Side-chain changes in a nanobody designed against ribonuclease P protein

The target is the ribonuclease P protein component of Prochlorococcus marinus.

Target sequence: MVLPKHMRLKGHRCFDFIYKEGSRFYSSSMVLRVTDANKKPQVKGKQSKTRHSIKCAISISNKVSKKSVTRNKLRRLFHHHLSLRLSNMACDNEIWAFISLKPSCMKNPDSTLLKECDKLLTKAGITK

Starting nanobody, numbered sequentially along the chain like the target: EVQLVESGGGLVQAGGSLRLSCVASGINFPRAEIAWYRQPPGNERDWVATIYRDQKYYADSVKGRFTVSRDNAKNTLYLQMNSLEPEDTATYYCWDENNHIWGQGTLVTVSS

This is the structural model for those sequences.
């Protein structure tokens, strides 16, 4: 499963903003950065189109794995999981959620990584 | 060029204390997100602690025993390790989360 188009976080400025201003939630395998898009100056119309959506992305550096096949498998794993957890959520504001996998994540099986992701989403107030 | 240089490792008895340093260059240190990782012999690197500005985060295994701190004037990150156990034996690395750069590591050996 691919991440639905309305959930895709895109644009260099979005990533710069979330890295600088996002709230951070840490686990042994990843960092979740979260921000409310309404706190950033936005292009008129984009905000009004996505009032109830969560936009997300995942970063997997070559320090996690030098093999692009491995990184792409992890991207698909997380995109599928995030889509299942978040695609139908009702939100008061557009939320940006950006996950960065830590170099240490490869020691953990996929199920552990997804449980960590869910715990961070709950800690951030995105899910219950 | 971004560089991270760790120091302060050595041999210490169980129950003892040790302070590691990581000197950073080529980065905006006060705004940097920098972490400590450790690699036990024959194992993968594990996250230990992260500092971002004045916010500090710890792995459960070290919480209450280790303290991360920074001195922005010296571009230096510290890891104070107390109540050391043989399981803390590892090579300790700095990691710059923004630039994805490792230091060279410093070896800590905790003897029983």
């Amino acid at each position: 499963m691919v991440l639905p188009k309305h959930m895709r976080l895109k644009g260099h400025r979005c990533f710069d903003f979330i890295y600088k201003e996002g709230s951070r939630f840490y686990s042994s395998s990843m960092v979740l950065r979260v921000t409310d898009a309404n706190k950033k100056p936005q292009v008129k119309g984009k905000q009004s189109k996505t009032r109830h959506s969560i936009k997300c992305a995942i970063s997997i550096s070559n320090k996690v794995s030098k093999k692009s096949v491995t990184r792409n498998k992890l991207r698909r794993l997380f995109h599928h999981h995030l889509s299942l957890r978040l695609s139908n959520m009702a939100c008061d504001n557009e939320i940006w959620a950006f996950i960065s996998l830590k170099p240490s994540c490869m020691k953990n099986p996929d199920s552990t990584l997804l449980k960590e992701c869910d715990k961070l989403l709950t800690k951030a107030g995105i899910t219950k | 060029e971004v560089q991270l240089v760790e120091s302060g490792g050595g041999l210490v008895q169980a129950g003892g204390s040790l302070r590691l340093s990581c000197v950073a260059s080529g980065i905006n240190f006060p705004r940097a997100e920098i972490a400590w990782y450790r690699q036990p012999p024959g194992n993968e690197r594990d996250w230990v602690a992260t500092i971002y500005r004045d916010q500090k985060y710890y792995a459960d295994s070290v919480k209450g025993r280790f303290t991360v701190s920074r001195d922005n004037a010296k571009n230096t990150l510290y890891l104070q390790m107390n109540s050391l156990e043989p399981e803390d034996t590892a090579t300790y690395y700095c990691w710059d989360e923004n630039n994805h750069i490792w230091g060279q590591g410093t070896l800590v050996t905790v003897s029983s």

All structures and binding outcomes here are computed predictions, and none comes from an experiment.

1. Predicted affinity after R31V, Y57F, E97F and I101K stands far below that of the starting design, which remains the reference. No reliable binding pose emerges. In the reference, binder Glu97 in CDR3 forms a salt bridge with target Arg33, and binder Tyr57 in CDR2 rests against target Tyr26. Phenylalanine cannot supply the salt bridge, a plausible cost, although the changes are not tested separately.

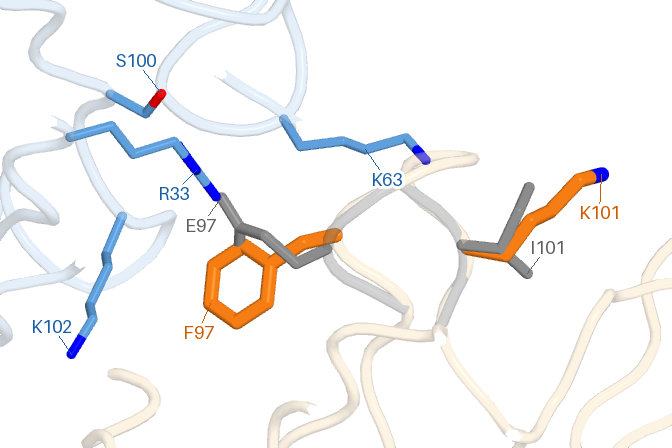
E97F and I101K overlaid on the reference pose near target Arg33 and Lys63, with old side chains gray, new ones orange and target residues blue. Each close-up shows one of several predicted models, with close polar atoms joined by dashes; the text goes by what most predictions agree on, which may be fewer bonds.

2. With R31Q, E33Q, Y52I and W95Q in place, predicted binding is much weaker than for the reference, and the pose is uncertain. Binder Glu33 in CDR1 ordinarily pairs with target Arg24 and Arg33 and hydrogen-bonds to target Tyr26. Glutamine keeps its shape but lacks its charge. The binder also gives up aromatic rings that meet target Arg24 (position 52) and target Lys63 and Pro103 (position 95).

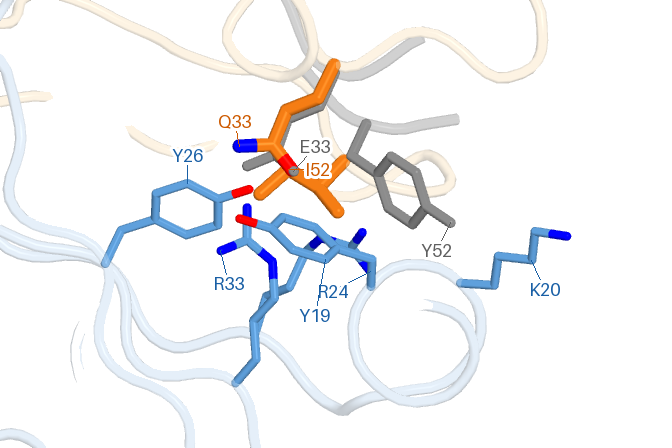
E33Q and Y52I overlaid on the reference pose near target Arg24, Tyr26 and Arg33.

3. Once R31Y, E33S, T50P and Y57L are introduced, the modelled interaction weakens sharply, leaving no dependable pose. Serine is too short and uncharged to replace binder Glu33. Binder Thr50 and Tyr57 both lie against target Tyr26, so their replacement may disturb that packing, and proline may also distort the binder's backbone.

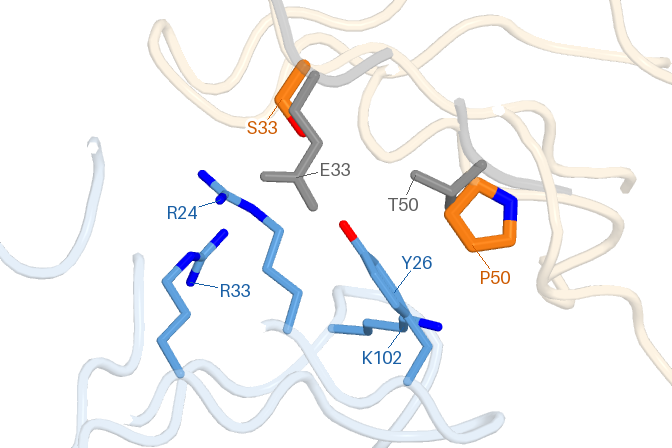
E33S and T50P overlaid on the reference pose near target Arg24, Tyr26 and Arg33.

4. Predicted affinity after Y52W and E97D stands above that of the reference, and this candidate becomes the new reference. Binder Trp52 in CDR2 still lies against target Arg24, offering a broader ring, while the shorter binder Asp97 keeps the salt bridge to target Arg33. Binder Arg53 gains a salt bridge with target Glu21 and a hydrogen bond to the backbone of target Lys20. CDR2 may sit better against this helix, but neither change can be credited alone.

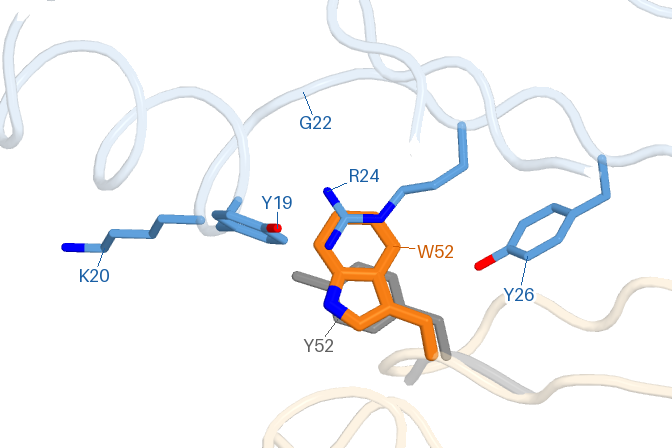
Y52W beside target Tyr19, Lys20, Arg24 and Tyr26.

5. With E33H, T50I, Y57L and D97Q in place, binding is expected to be far weaker than for the reference. The model cannot place the binder confidently. Both binder acids facing target Arg33 are gone, and the packing around target Tyr26 is altered too. Histidine and glutamine can form hydrogen bonds but offer the arginine no opposite charge.

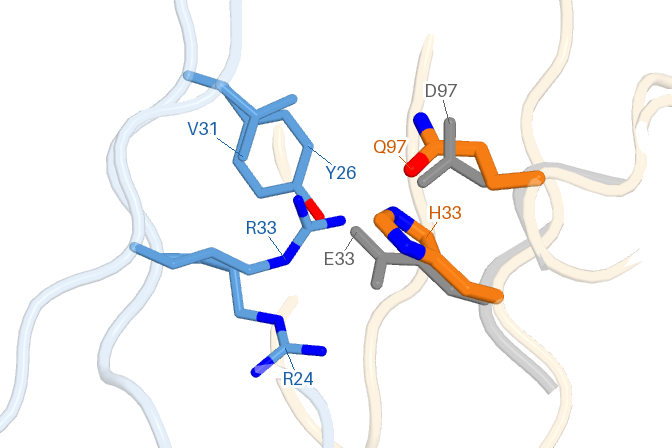
E33H and D97Q overlaid on the reference pose near target Arg24, Tyr26 and Arg33.

6. Once D54T and N98R are introduced, the predicted interaction persists essentially unaltered, so the reference is kept. Binder position 54 makes no lasting contact before or after. In CDR3, where binder Asn98 was also unengaged, arginine reaches target Asp16 for a salt bridge and lies against target Tyr19. These added contacts bring no evident net gain.

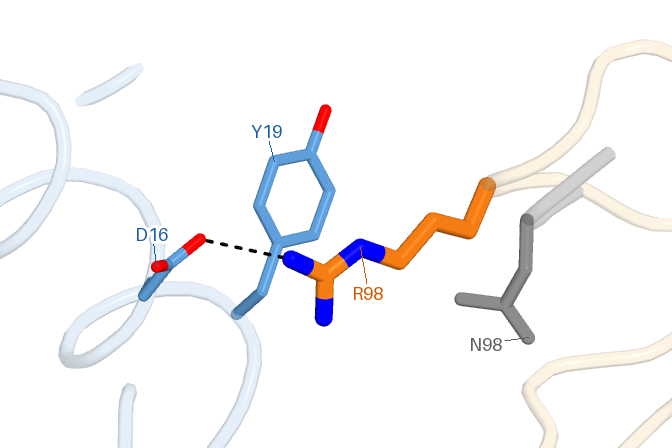
N98R beside target Asp16 and Tyr19.

7. Predicted affinity after E33M, R53Y, Y57R and D97N stands far below that of the reference, with no trustworthy pose. The changes remove the binder's salt bridges to target Arg24, Arg33 and Glu21. Binder Arg57 also replaces the ring on target Tyr26 with a positive charge, which probably suits this basic surface poorly.

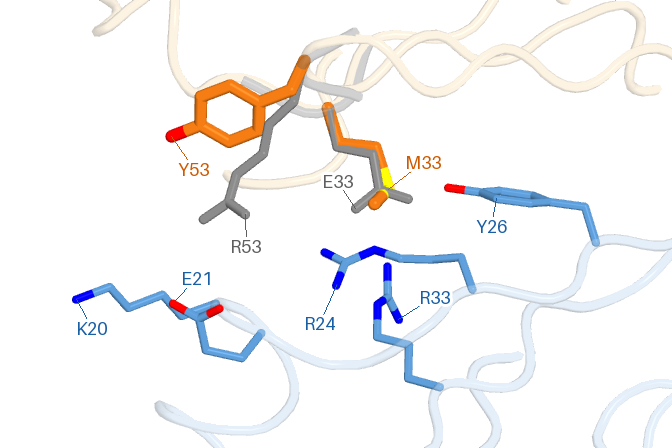
R53Y and E33M overlaid on the reference pose near target Lys20, Glu21, Arg24 and Arg33.

8. With W52L and H100N in place, modelled binding is much weaker than for the reference, and no clear pose is found. Leucine lacks the flat face that binder Trp52 presents to target Arg24. Binder His100 in CDR3 hydrogen-bonds to target Lys63 through backbone, which asparagine could in principle preserve. The lost tryptophan is thus a reasonable suspect, though unconfirmed.

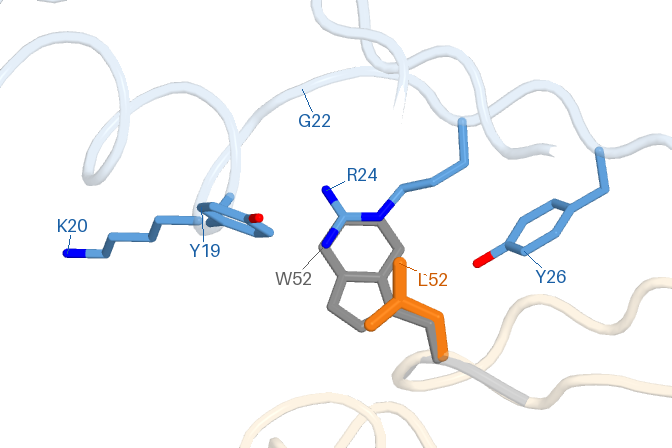
W52L overlaid on the reference pose near target Tyr19, Lys20 and Arg24.

9. Once W52D is introduced, the predicted interaction weakens greatly and the pose becomes unreliable. An acid might seem a natural partner for target Arg24, yet this change alone is enough to undo the modelled complex. The inference is that binder position 52 needs a large packing surface more than a complementary charge.

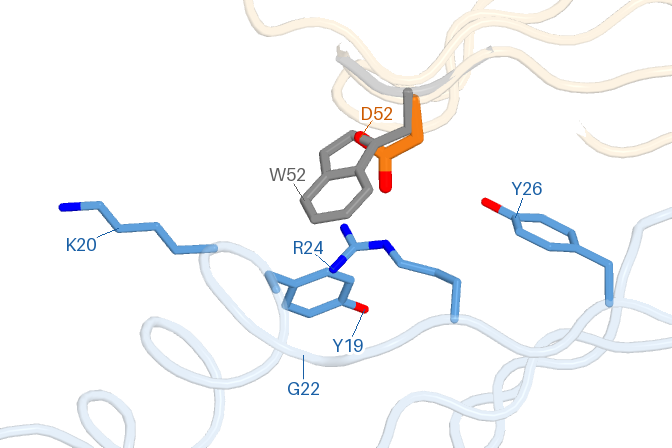
W52D overlaid on the reference pose near target Tyr19, Lys20 and Arg24.

10. Predicted affinity after W95F stands below that of the reference. Binder Trp95 in CDR3 spans target Lys63 and Pro103, whereas phenylalanine reaches only Pro103. Binder His100 now leans on target Lys63, but binder Tyr37 loses touch with target Pro103. The smaller ring apparently fills the space between these target loop residues less well.

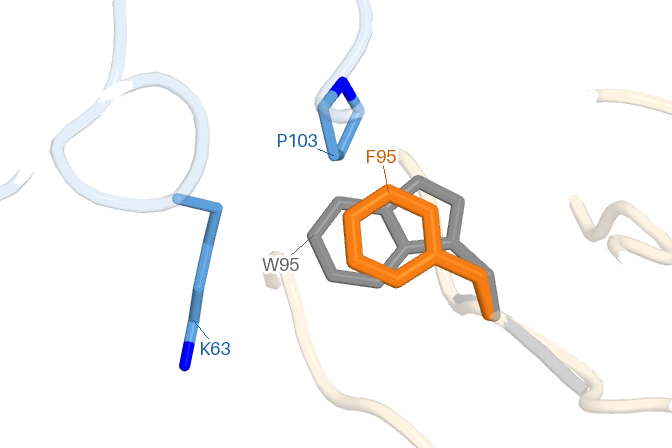
W95F beside target Lys63 and Pro103.

11. With W52Y, R53N, Y57E and D97S in place, predicted binding is far weaker than for the reference, without a credible pose. Tyrosine at binder position 52 is compatible with the starting complex, so suspicion falls more on the other changes. They remove the binder's salt bridges to target Glu21 and, from position 97, target Arg33, along with the ring on target Tyr26.

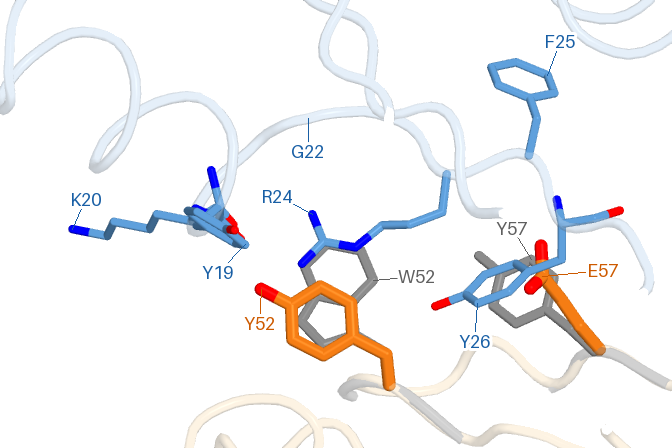
Y57E and W52Y overlaid on the reference pose near target Lys20, Arg24 and Tyr26.

12. Once Y57D and H100F are introduced, the computed interaction weakens severely, and the binder's placement is uncertain. Aspartate cannot reproduce the aromatic packing of binder Tyr57 on target Tyr26. Phenylalanine replaces the polar ring of binder His100, whose backbone bonds to target Lys63, with a larger nonpolar one. Either change could be responsible.

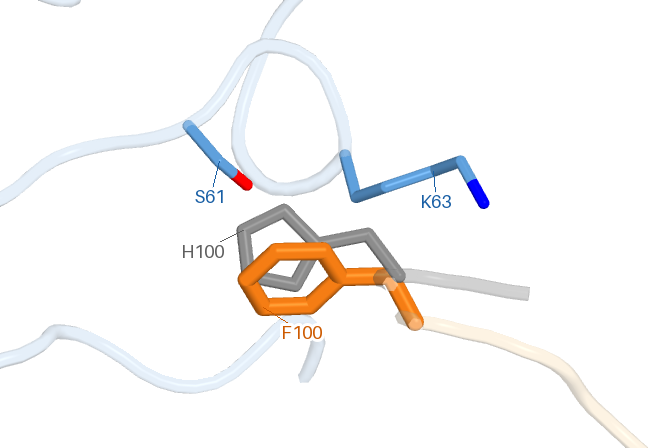
H100F beside target Ser61 and Lys63.

13. Predicted affinity after E33Y, R53G, Y57E and D97G stands far below that of the reference, and no convincing pose results. The binder loses the charged partners of target Arg24, Arg33 and Glu21, as well as Tyr57 against target Tyr26. The new acid at binder position 57 does not compensate, and the glycines may loosen CDR2 and CDR3.

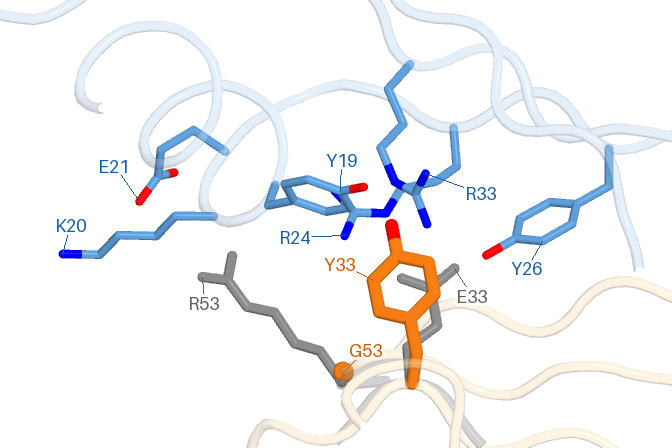
E33Y and R53G overlaid on the reference pose near target Glu21, Arg24, Tyr26 and Arg33.

14. With E33V in place, binding is predicted to be much weaker than for the reference, and the model settles on no pose. This candidate isolates binder Glu33. Valine can neither pair with target Arg24 and Arg33 nor hydrogen-bond to target Tyr26. A need for that carboxylate would fit every earlier candidate that replaces it.

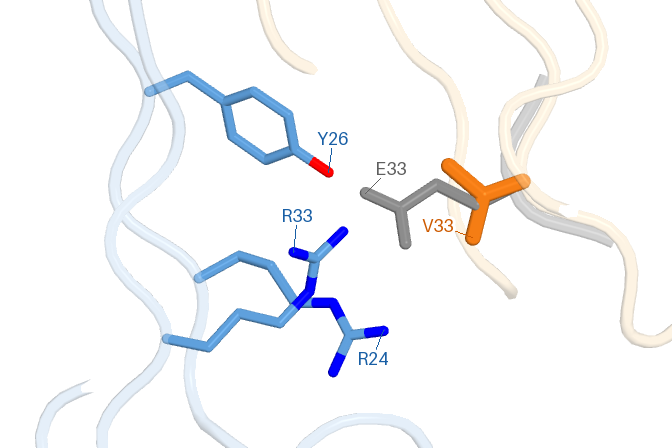
E33V overlaid on the reference pose near target Arg24, Tyr26 and Arg33.

15. Once T50N and R53S are introduced, the predicted interaction weakens. Binder Asn50 keeps threonine's packing on target Tyr26 and adds a hydrogen bond to it. Binder Ser53, however, loses arginine's links to target Glu21 and the backbone of target Lys20. The shortened side chain at position 53 is the likelier cause.

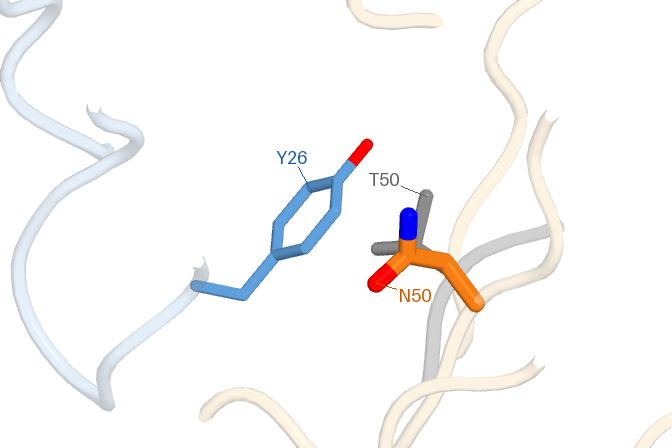
T50N beside target Tyr26.

16. Predicted affinity after I34M, T50N, D54T and N98R stands above that of the reference, and all these changes are carried forward. Binder Asn50 lies against target Tyr26, as threonine did, and binder Arg98 again adds contacts with target Asp16 and Tyr19. Binder positions 34 in CDR1 and 54 stay unengaged. Since D54T and N98R together are neutral in candidate 6, the gain may depend on I34M, T50N or the whole combination.

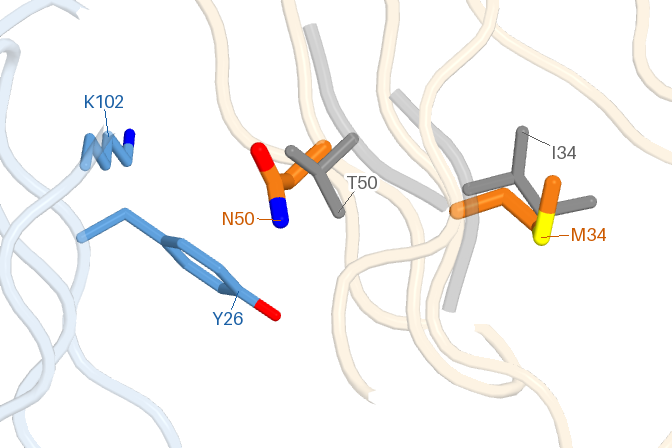
T50N and I34M with target Tyr26 and Lys102.

17. With K56P in place, predicted binding is stronger than for the reference, and the change is carried forward. Neither lysine nor proline at this CDR2 position holds a contact with the target. Elsewhere, binder Glu33 gains packing and a backbone hydrogen bond with target Tyr19, while binder Trp47 leaves target Ser28. The effect seems indirect: proline may stiffen the loop, or removing a positive charge may ease approach to the basic target.

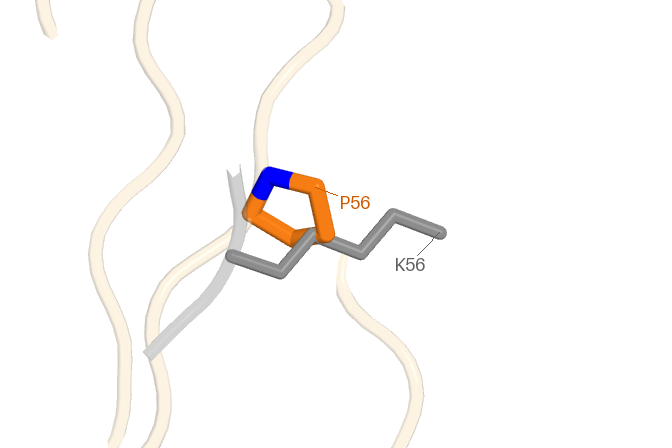
K56P, with no target residue close enough to be drawn.

18. Once R31L, R53F, Y57G and D97Q are introduced, the modelled interaction weakens drastically, with no secure pose, and the reference stays. Replacing binder Arg31 removes a like charge near target Lys20, but any benefit is hidden. The binder also gives up the Arg53 hydrogen bond to the target Lys20 backbone, Tyr57 packing on target Arg24 and Tyr26, and the Asp97 salt bridge to target Arg33.

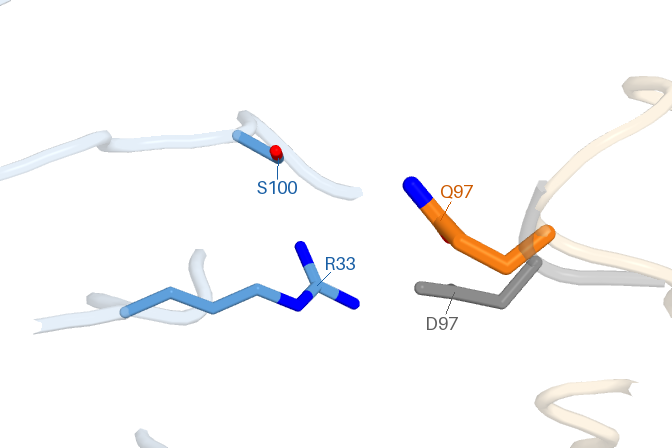
D97Q overlaid on the reference pose near target Arg33 and Ser100.

The best design overall is candidate 17, carrying I34M, T50N, Y52W, D54T, K56P, E97D and N98R. Its interface is modelled confidently, and its predicted binding is far stronger than that of the starting design.

Its sequence: EVQLVESGGGLVQAGGSLRLSCVASGINFPRAEMAWYRQPPGNERDWVANIWRTQPYYADSVKGRFTVSRDNAKNTLYLQMNSLEPEDTATYYCWDDRNHIWGQGTLVTVSS

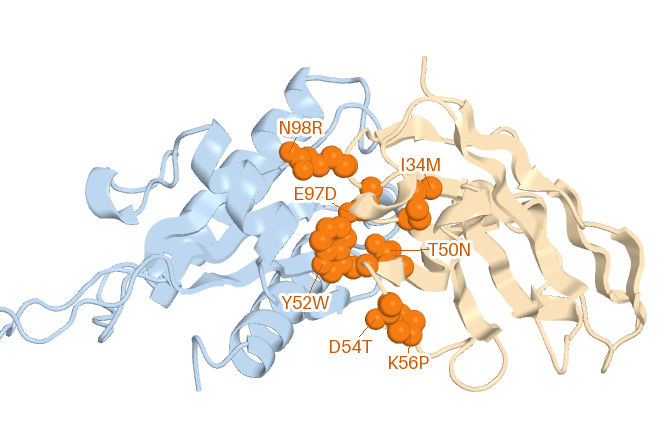
The whole final complex, with the target pale blue, the binder pale orange and side chains that differ from the start as orange spheres.

The predictions favor a binder that meets the target's strand residues Arg24, Tyr26 and Arg33 with acids and aromatic rings. Binder Glu33 and a large ring at 52, tryptophan in the best design, have direct support from single changes, as does Trp95 against target Lys63 and Pro103. An acid at binder position 97 and Tyr57 also appear useful, although they are only replaced in combination.

Around this core, the favored design has binder Asn50 on target Tyr26, Arg53 and Arg98 reaching the target helix at Lys20 and Asp16, and Pro56 away from contact. Its untested framework residues contribute too: Tyr37, Trp47 and Trp102 pack around target Lys102 and Pro103, and Asp46 pairs with target Lys107. The predictions argue against neutralizing the binder's acids at 33 and 97, shrinking its rings at 52, 57 and 95, or trading such a ring for an acid merely because the target is basic.